The binder covered a mostly helical surface of a MarR family DNA-binding transcriptional regulator from Novosphingobium. The surface ran along a helix near the target's N-terminus, where nonpolar and polar side chains were interspersed, and continued over neighbouring loops and a later helix.

Target sequence: MHDRSLEVRVWVAALSFQSEFYVRLNRALMRECGLTLAKYDFLAQIYGVDDGLTLGELTRKLKVTGGNVTGLGKRLVADGLVTREASPTDRRSFIARITQKGSEAFEAARAYHDSLVDDWLGESVPEGNLETTLASLEMLRTALGRKGKANGK

Starting design, a 66-residue minibinder: QDLFSDDDEGTMAYLVYLMRKYLRKAEEAAEQGNNPDAIRYLRKYQKVFDAFRGFGGPDVLAELGF

This is the structural model for those sequences.
Amino acid sequence: MHDRSLEVRVWVAALSFQSEFYVRLNRALMRECGLTLAKYDFLAQIYGVDDGLTLGELTRKLKVTGGNVTGLGKRLVADGLVTREASPTDRRSFIARITQKGSEAFEAARAYHDSLVDDWLGESVPEGNLETTLASLEMLRTALGRKGKANGK
Amino acid sequence: QDLFSDDDEGTMAYLVYLMRKYLRKAEEAAEQGNNPDAIRYLRKYQKVFDAFRGFGGPDVLAELGF
């Protein structure tokens, strides 16, 4: 007998994991590094990018709204971690570049961020269970893609 | 020194509260076999999570209808 709620319970479980992982990671980065995860992700995109990125490019890469990127950018400028300048080729576009202070903050945060991911997933969950979970999630994603093609949407 | 305003910290804490609340309600509904309610709460969760993930300031509460 198939559990009628199983599919929805799987969906809830996946989102619950995503939520707790993001919330805990955000809190840890705030406490230890003074960065929200949103600020961390913004810095990660422009770190090591000599010419910087436009706010439009950041919107696409971070998959958040343009309003969110503008707000994050202003806060990071106020923190001294980013500069924002008009594009020399299009004055309506702004380019975000990381500062030296921003690079140092990001590098410290990245080391800590990576250690948390390893601790929470790598040490606490057997590798075989992680592989099985990944395969199951990939199977679910593939099934959704087949439904989309079949429906023509 | 102060990387976060009190308004920002309060706003993020409220978003986390809402995310946890909606997920708890979705889980409870799903366990009772009430899939329509579970899905409705999941949609509420997702809207709040998107705001949390891209947090740009307290104006996000107005965008969510608070």

All structures and effects described here came from computation, and none was confirmed by experiment.

## Trial 1: position 56

The mutation G to S at position 56 was classified as affinity-enhancing in the prediction. The glycine, in a binder loop, had offered a backbone hydrogen bond to target R75. Serine kept that bond and also packed against target N68, G71 and L72, while binder Y45 gained a hydrogen bond to target S19. A small side chain probably filled space that glycine had left empty. S56 was carried forward.

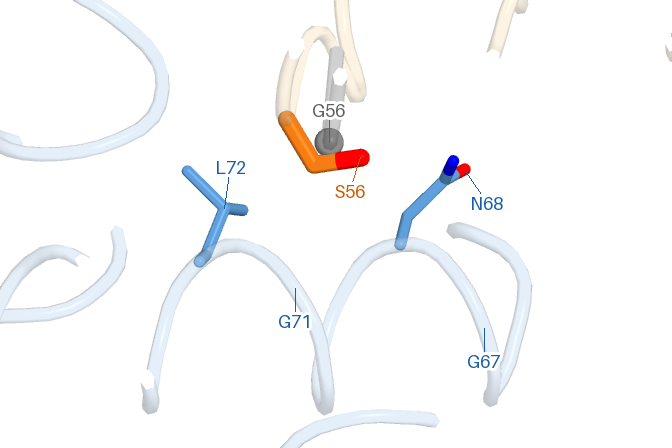
G to S at position 56 near target N68, G71 and L72, with the old side chain in gray, the new one in orange and target residues in blue. Each close-up shows one of several predicted models, with close polar atoms joined by dashes; the text goes by what most predictions agree on, which may be fewer bonds.

## Trial 2: position 39

I to Y at position 39 was likely a wash for predicted binding. On the binder's second helix, isoleucine had only grazed target W11, whereas tyrosine packed against both V8 and W11. The added contact brought no evident benefit, and I39 stayed.

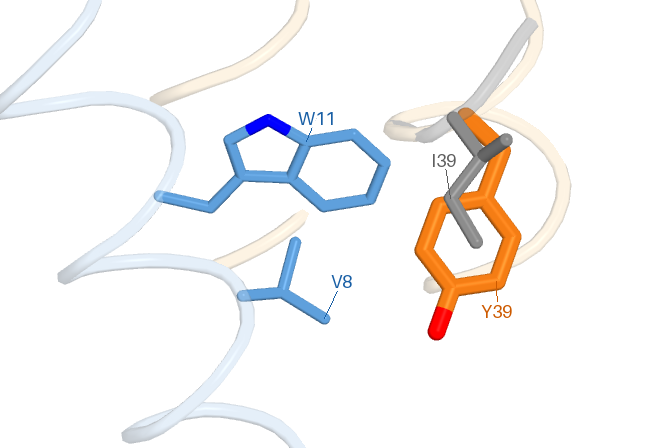
I to Y at position 39, beside target V8 and W11.

## Trial 3: positions 8 and 63

For D to S at position 8 together with E to H at position 63, the predicted binding outlook was strongly negative. D8, on the binder's first helix, had formed a salt bridge with target R75, and E63, on the third, had brushed target N68. Neither replacement held a steady contact. Binder F4 also lost its packing on target M30, and binder S56 its packing on N68. Losing the charge pair was a plausible cause, although neither mutation was tried alone. Both were dropped.

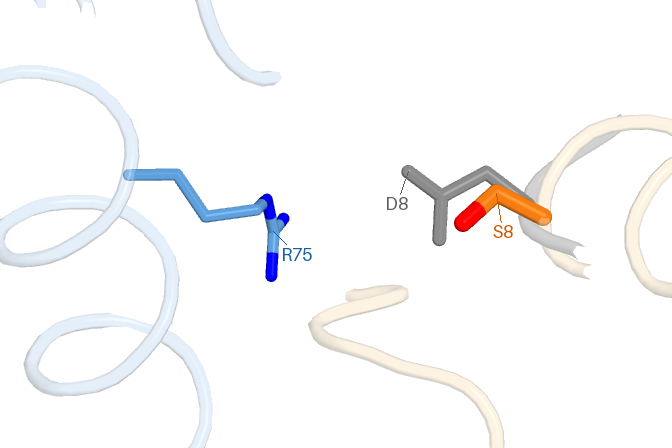
D to S at position 8, with target R75.

## Trial 4: position 53

In the model, R to H at position 53 seemed to hurt binding badly. From the second helix, arginine had packed on target Y22 and hydrogen-bonded to the backbone of target L62 and K63. Histidine kept the Y22 packing and the L62 bond, and added a hydrogen bond to Y22 and packing on V64, but it lost the K63 bond. Arginine's reach and multiple hydrogen-bond donors may have mattered more than the new contacts. R53 stayed.

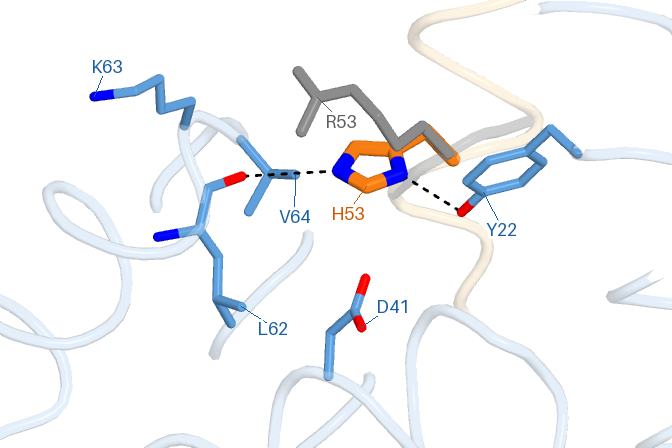
R to H at position 53, among target Y22, L62, K63 and V64.

## Trial 5: position 53

R to L at position 53 was classed as strongly reducing predicted affinity. Leucine still packed on target Y22, but its hydrocarbon side chain could make neither bond to the target backbone. Binder E27 gained contacts with target V12 and S16, while binder M12 lost target M30 and binder Y45 lost its bond to target S19. As with histidine, the result suggested that the site favored a long donor able to reach both L62 and K63. The mutation was discarded.

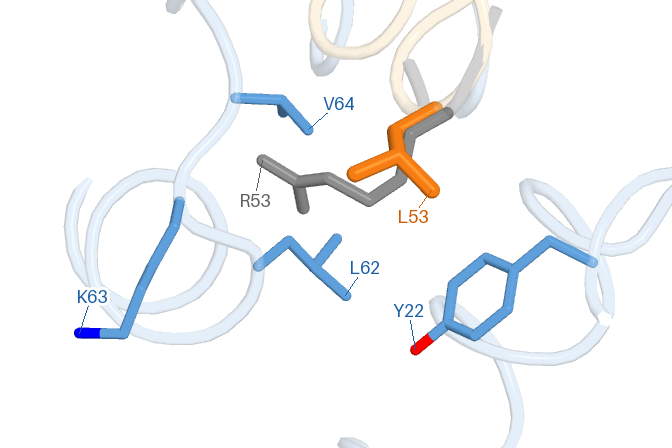
R to L at position 53, with target Y22, L62, K63 and V64.

## Trial 6: position 42

L to I at position 42 was predicted to be an improvement. Both residues packed from the second helix against target W11, V12 and L15, so the contacts did not explain the gain. Isoleucine branches closer to the backbone and may have fitted this nonpolar patch more closely. I42 joined S56 in the best design so far.

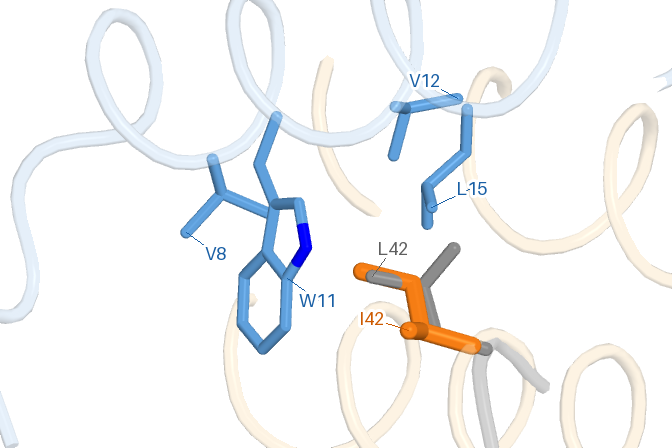
L to I at position 42, against target V8, W11, V12 and L15.

## Trial 7: position 52

With F to N at position 52, the computed binding outlook was sharply negative. The phenylalanine, on the second helix, had lain across target Y22, V23 and N26, but asparagine made only a glancing contact with Y22. Binder F49 picked up packing on target Q18. A small polar amide apparently could not replace the broad face of the ring, and F52 was retained.

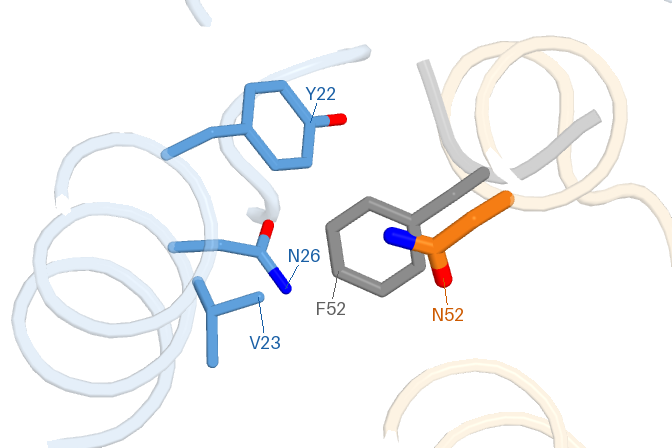
F to N at position 52, facing target Y22, V23 and N26.

## Trial 8: position 4

F to L at position 4 seemed neutral for modelled binding. Phenylalanine, in the binder's N-terminal loop, had packed on target M30, and leucine found no steady partner. That contact therefore appeared to contribute little. F4 was left in place.

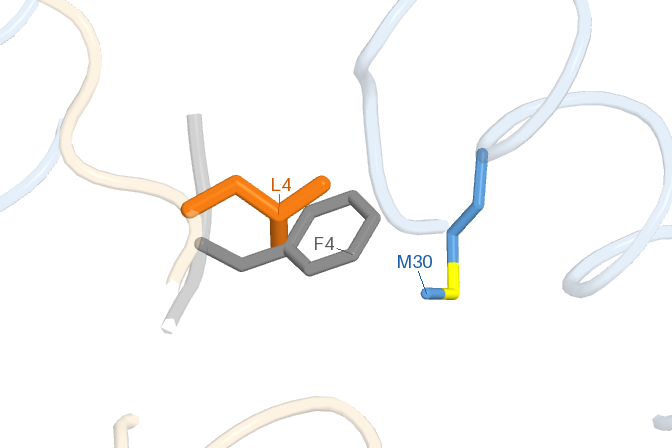
F to L at position 4, near target M30.

## Trial 9: position 57

The prediction classified G to T at position 57 as affinity-reducing. This loop glycine had been in marginal contact with target R75, and threonine had no lasting target contact. So small a change hardly explained the decline, though a branched residue may have restricted a loop shape that glycine allowed. G57 stayed.

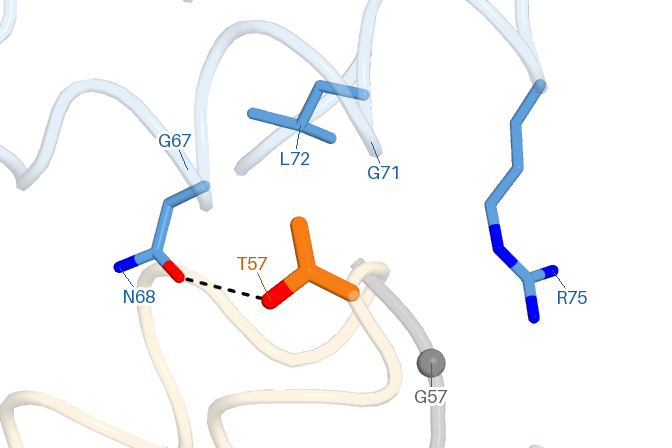
G to T at position 57, near target N68, G71, L72 and R75.

## Trial 10: position 16

V to R at position 16 was likely a major setback for predicted binding. Both side chains packed from the first helix on target V23. With arginine, however, binder R20 lost its salt bridge to target E20 and binder Y45 lost its bond to target S19, although binder F49 gained packing on target Q18. A long, charged residue at a compact nonpolar contact probably disturbed the surrounding interface. V16 was kept.

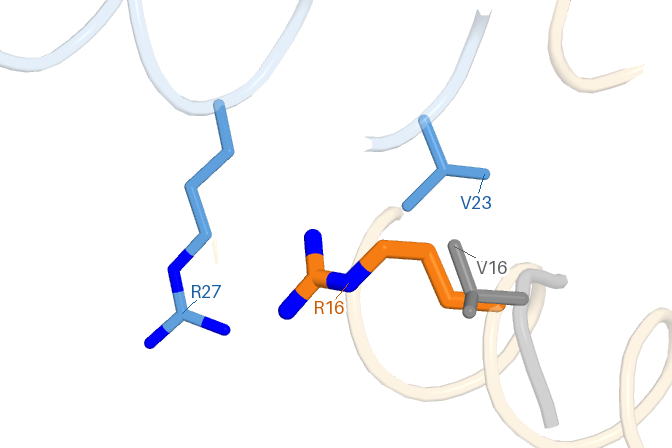
V to R at position 16, with target V23 and R27.

## Trial 11: position 63

For E to R at position 63, the predicted binding outlook was neutral. In the best design so far, this third-helix glutamate had no steady target contact, and arginine just reached target N68. Tolerance of a charge reversal suggested a position at the margin of the interface. The mutation was not adopted.

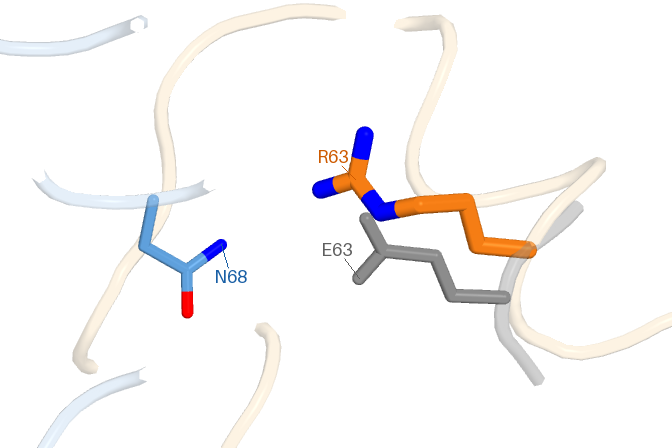
E to R at position 63, near target N68.

## Trial 12: position 31

E to F at position 31 seemed to leave computed binding about the same. Glutamate and phenylalanine alike only skimmed target R9 from the first helix. An aromatic ring can stack against arginine, but no substantial packing developed here. E31 remained.

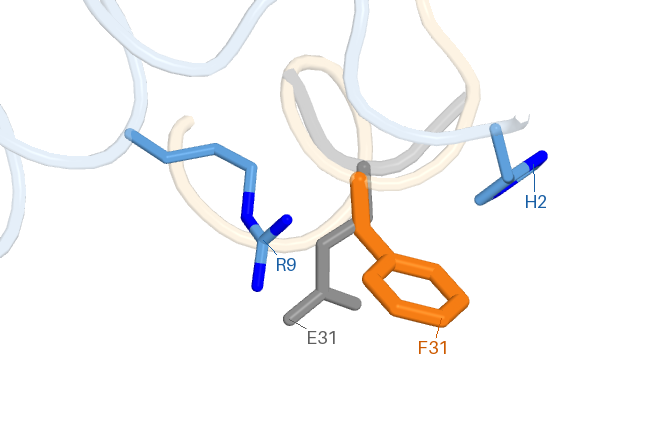
E to F at position 31, with target H2 and R9.

## Trial 13: positions 38 and 54

The pairing of A to N at position 38 with G to D at position 54 was classed as greatly reducing predicted affinity. Both sat on the second helix. A38 had grazed target V8, and asparagine grazed V8 and V12. G54 had made a backbone hydrogen bond to target N68, whereas aspartate packed on V64 and N68 and hydrogen-bonded to N68.

Binder Y45 gained a bond to target Q18, but binder A26 and I42 lost their packing on target V12, and binder N35 lost its packing on target V8. The larger polar residues may have loosened that nonpolar patch, though their separate effects were unknown. Neither was kept.

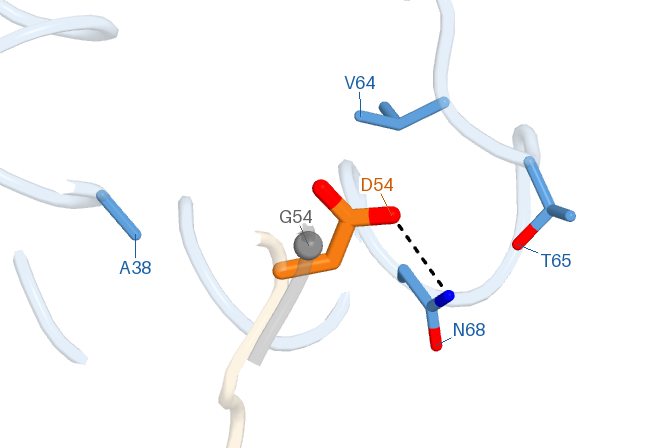
G to D at position 54, beside target V64, T65 and N68.

## Trial 14: positions 19 and 35

M to K at position 19 with N to Y at position 35 was predicted to be a large setback. On the first helix, methionine had lightly touched target S19 and V23. Lysine packed on both, hydrogen-bonded to S19 and formed a salt bridge with target E20. On the second helix, N35 had bonded to the backbone of target H2 and R4 and packed on S5 and V8. Tyrosine packed on R4 and V8 without those bonds.

Binder Y45 traded its bond to target S19 for one to the L15 backbone, and binder F49 gained packing on S19. Binder A26 and A30 lost contact with target V12 and R9, respectively. The losses may have outweighed the new salt bridge, but neither mutation could be singled out. Both were dropped.

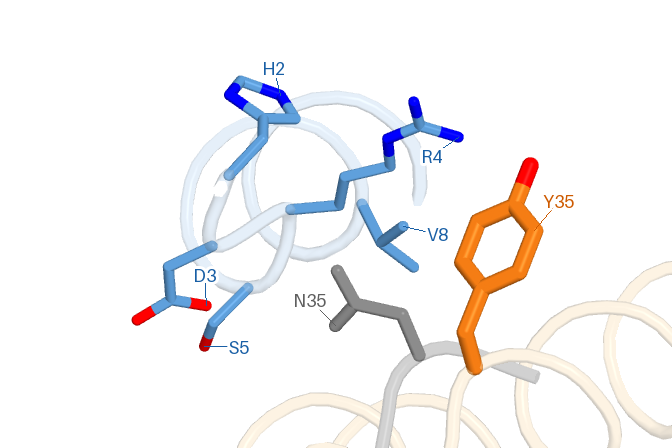
N to Y at position 35, beside target H2, R4, S5 and V8.

## Trial 15: position 56

With S to A at position 56, the modelled binding outlook was negative. Serine had packed on target N68 and G71 and made a backbone bond to R75, while alanine scarcely touched N68. The binder also shifted on the target. Its D6 replaced D8 as the salt-bridge partner of R75, its F55 met target V64 and L72, and its M12 left target M30 and T36. Since serine had outperformed both glycine and alanine, its hydroxyl may have helped to seat the loop. S56 stayed.

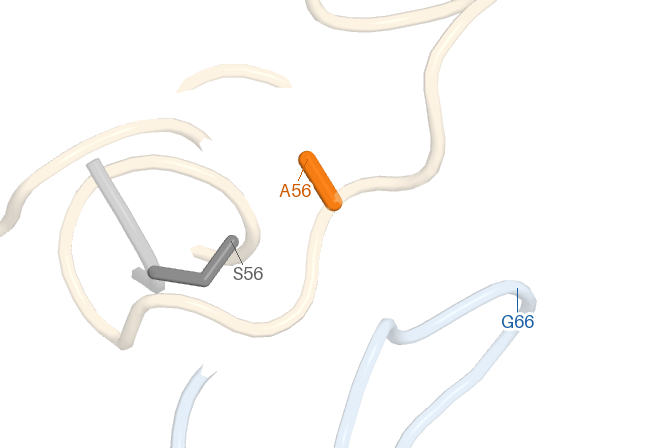
S to A at position 56 near target G66, with the old binder laid onto the new pose.

## Trial 16: positions 3 and 23

L to Y at position 3 together with L to K at position 23 seemed to help predicted binding. In the N-terminal loop, L3 had packed only on target G34. Tyrosine packed on G34, L35, D79, L81 and K101, with hydrogen bonds from its backbone to K39 and to the backbone of G34. On the first helix, L23 had packed on target L15 and S16, whereas lysine packed on S16 and hydrogen-bonded to it.

Binder N35 gained a bond to target S5, and binder I39 packed on target V8 and W11. Binder A26, A30 and I42 lost their packing on target V12, R9 and L15, respectively. The ring's wider footprint and the lysine's polar pairing were both plausible contributors, but neither was isolated. Both were carried forward.

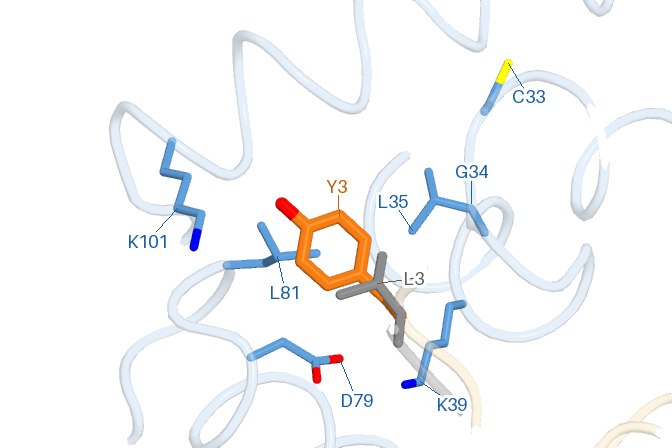
L to Y at position 3, among target G34, L35, K39, D79, L81 and K101.

## Trial 17: position 52

F to Y at position 52 was classified as affinity-neutral in the prediction. Tyrosine preserved the packing on target Y22, V23 and N26 and added a hydrogen bond to N26. Elsewhere, binder K23 gained a salt bridge to target E20, binder A30 and S56 regained target R9 and N68, and binder E9 lost target M30. Set beside the asparagine result, this suggested that the ring mattered more than a polar group. F52 was retained.

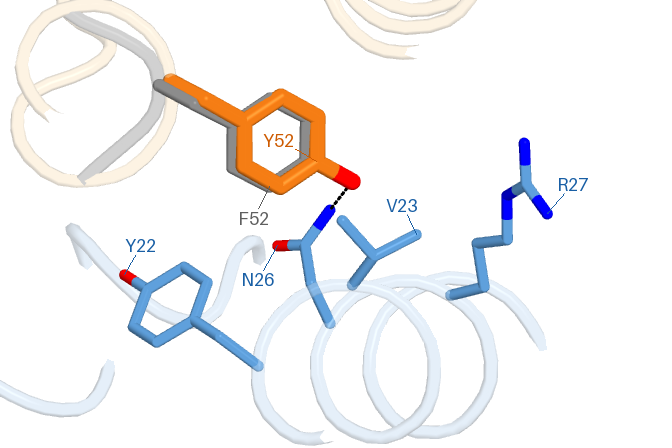
F to Y at position 52, with target Y22, V23, N26 and R27.

## What the predictions favored

The best design overall came from trial 16 and carried Y3, K23, I42 and S56. Its interface was modelled with confidence, and its predicted binding was far better than that of the starting design.

Final sequence: QDYFSDDDEGTMAYLVYLMRKYKRKAEEAAEQGNNPDAIRYIRKYQKVFDAFRGFSGPDVLAELGF

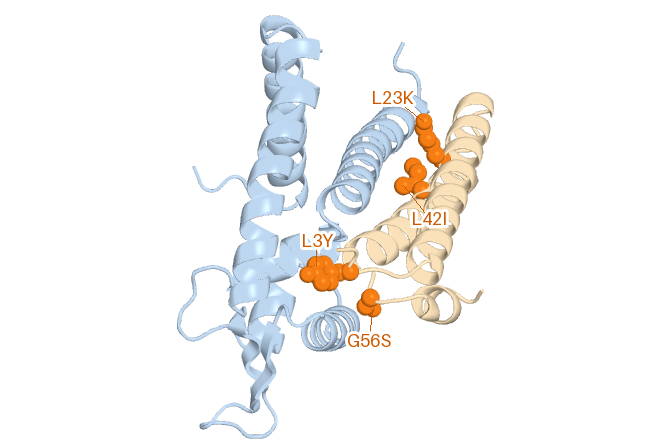
The whole final complex, with the target in pale blue, the binder in pale orange and the side chains that differ from the start as orange spheres.

Along the target's N-terminal helix, the predictions favored nonpolar packing: isoleucine at binder position 42 against W11 and V12, compact valine at 16 against V23, and an aromatic ring at 52 across Y22, V23 and N26. Binder Y45 and F49, never mutated, covered the stretch from target L15 to Y22. Farther along the target, the predictions favored arginine at binder position 53 for reaching the backbone around K63, serine at 56 against G71 and L72, and glycine at 57.

Some preferences rested only on paired mutations. These were binder Y3 by the target's G34 loop with binder K23 at target S16, and the retention of binder D8 opposite target R75 and binder N35 by the target's N-terminus. The substitutions tried alone at binder positions 4, 31, 39 and 63 made little difference.

The predictions argued against shortening binder R53, removing the ring at position 52, placing a long charged residue at 16, or putting alanine at 56 or threonine at 57. Added contacts alone were a poor guide, especially when they came at the cost of existing hydrogen bonds or packing.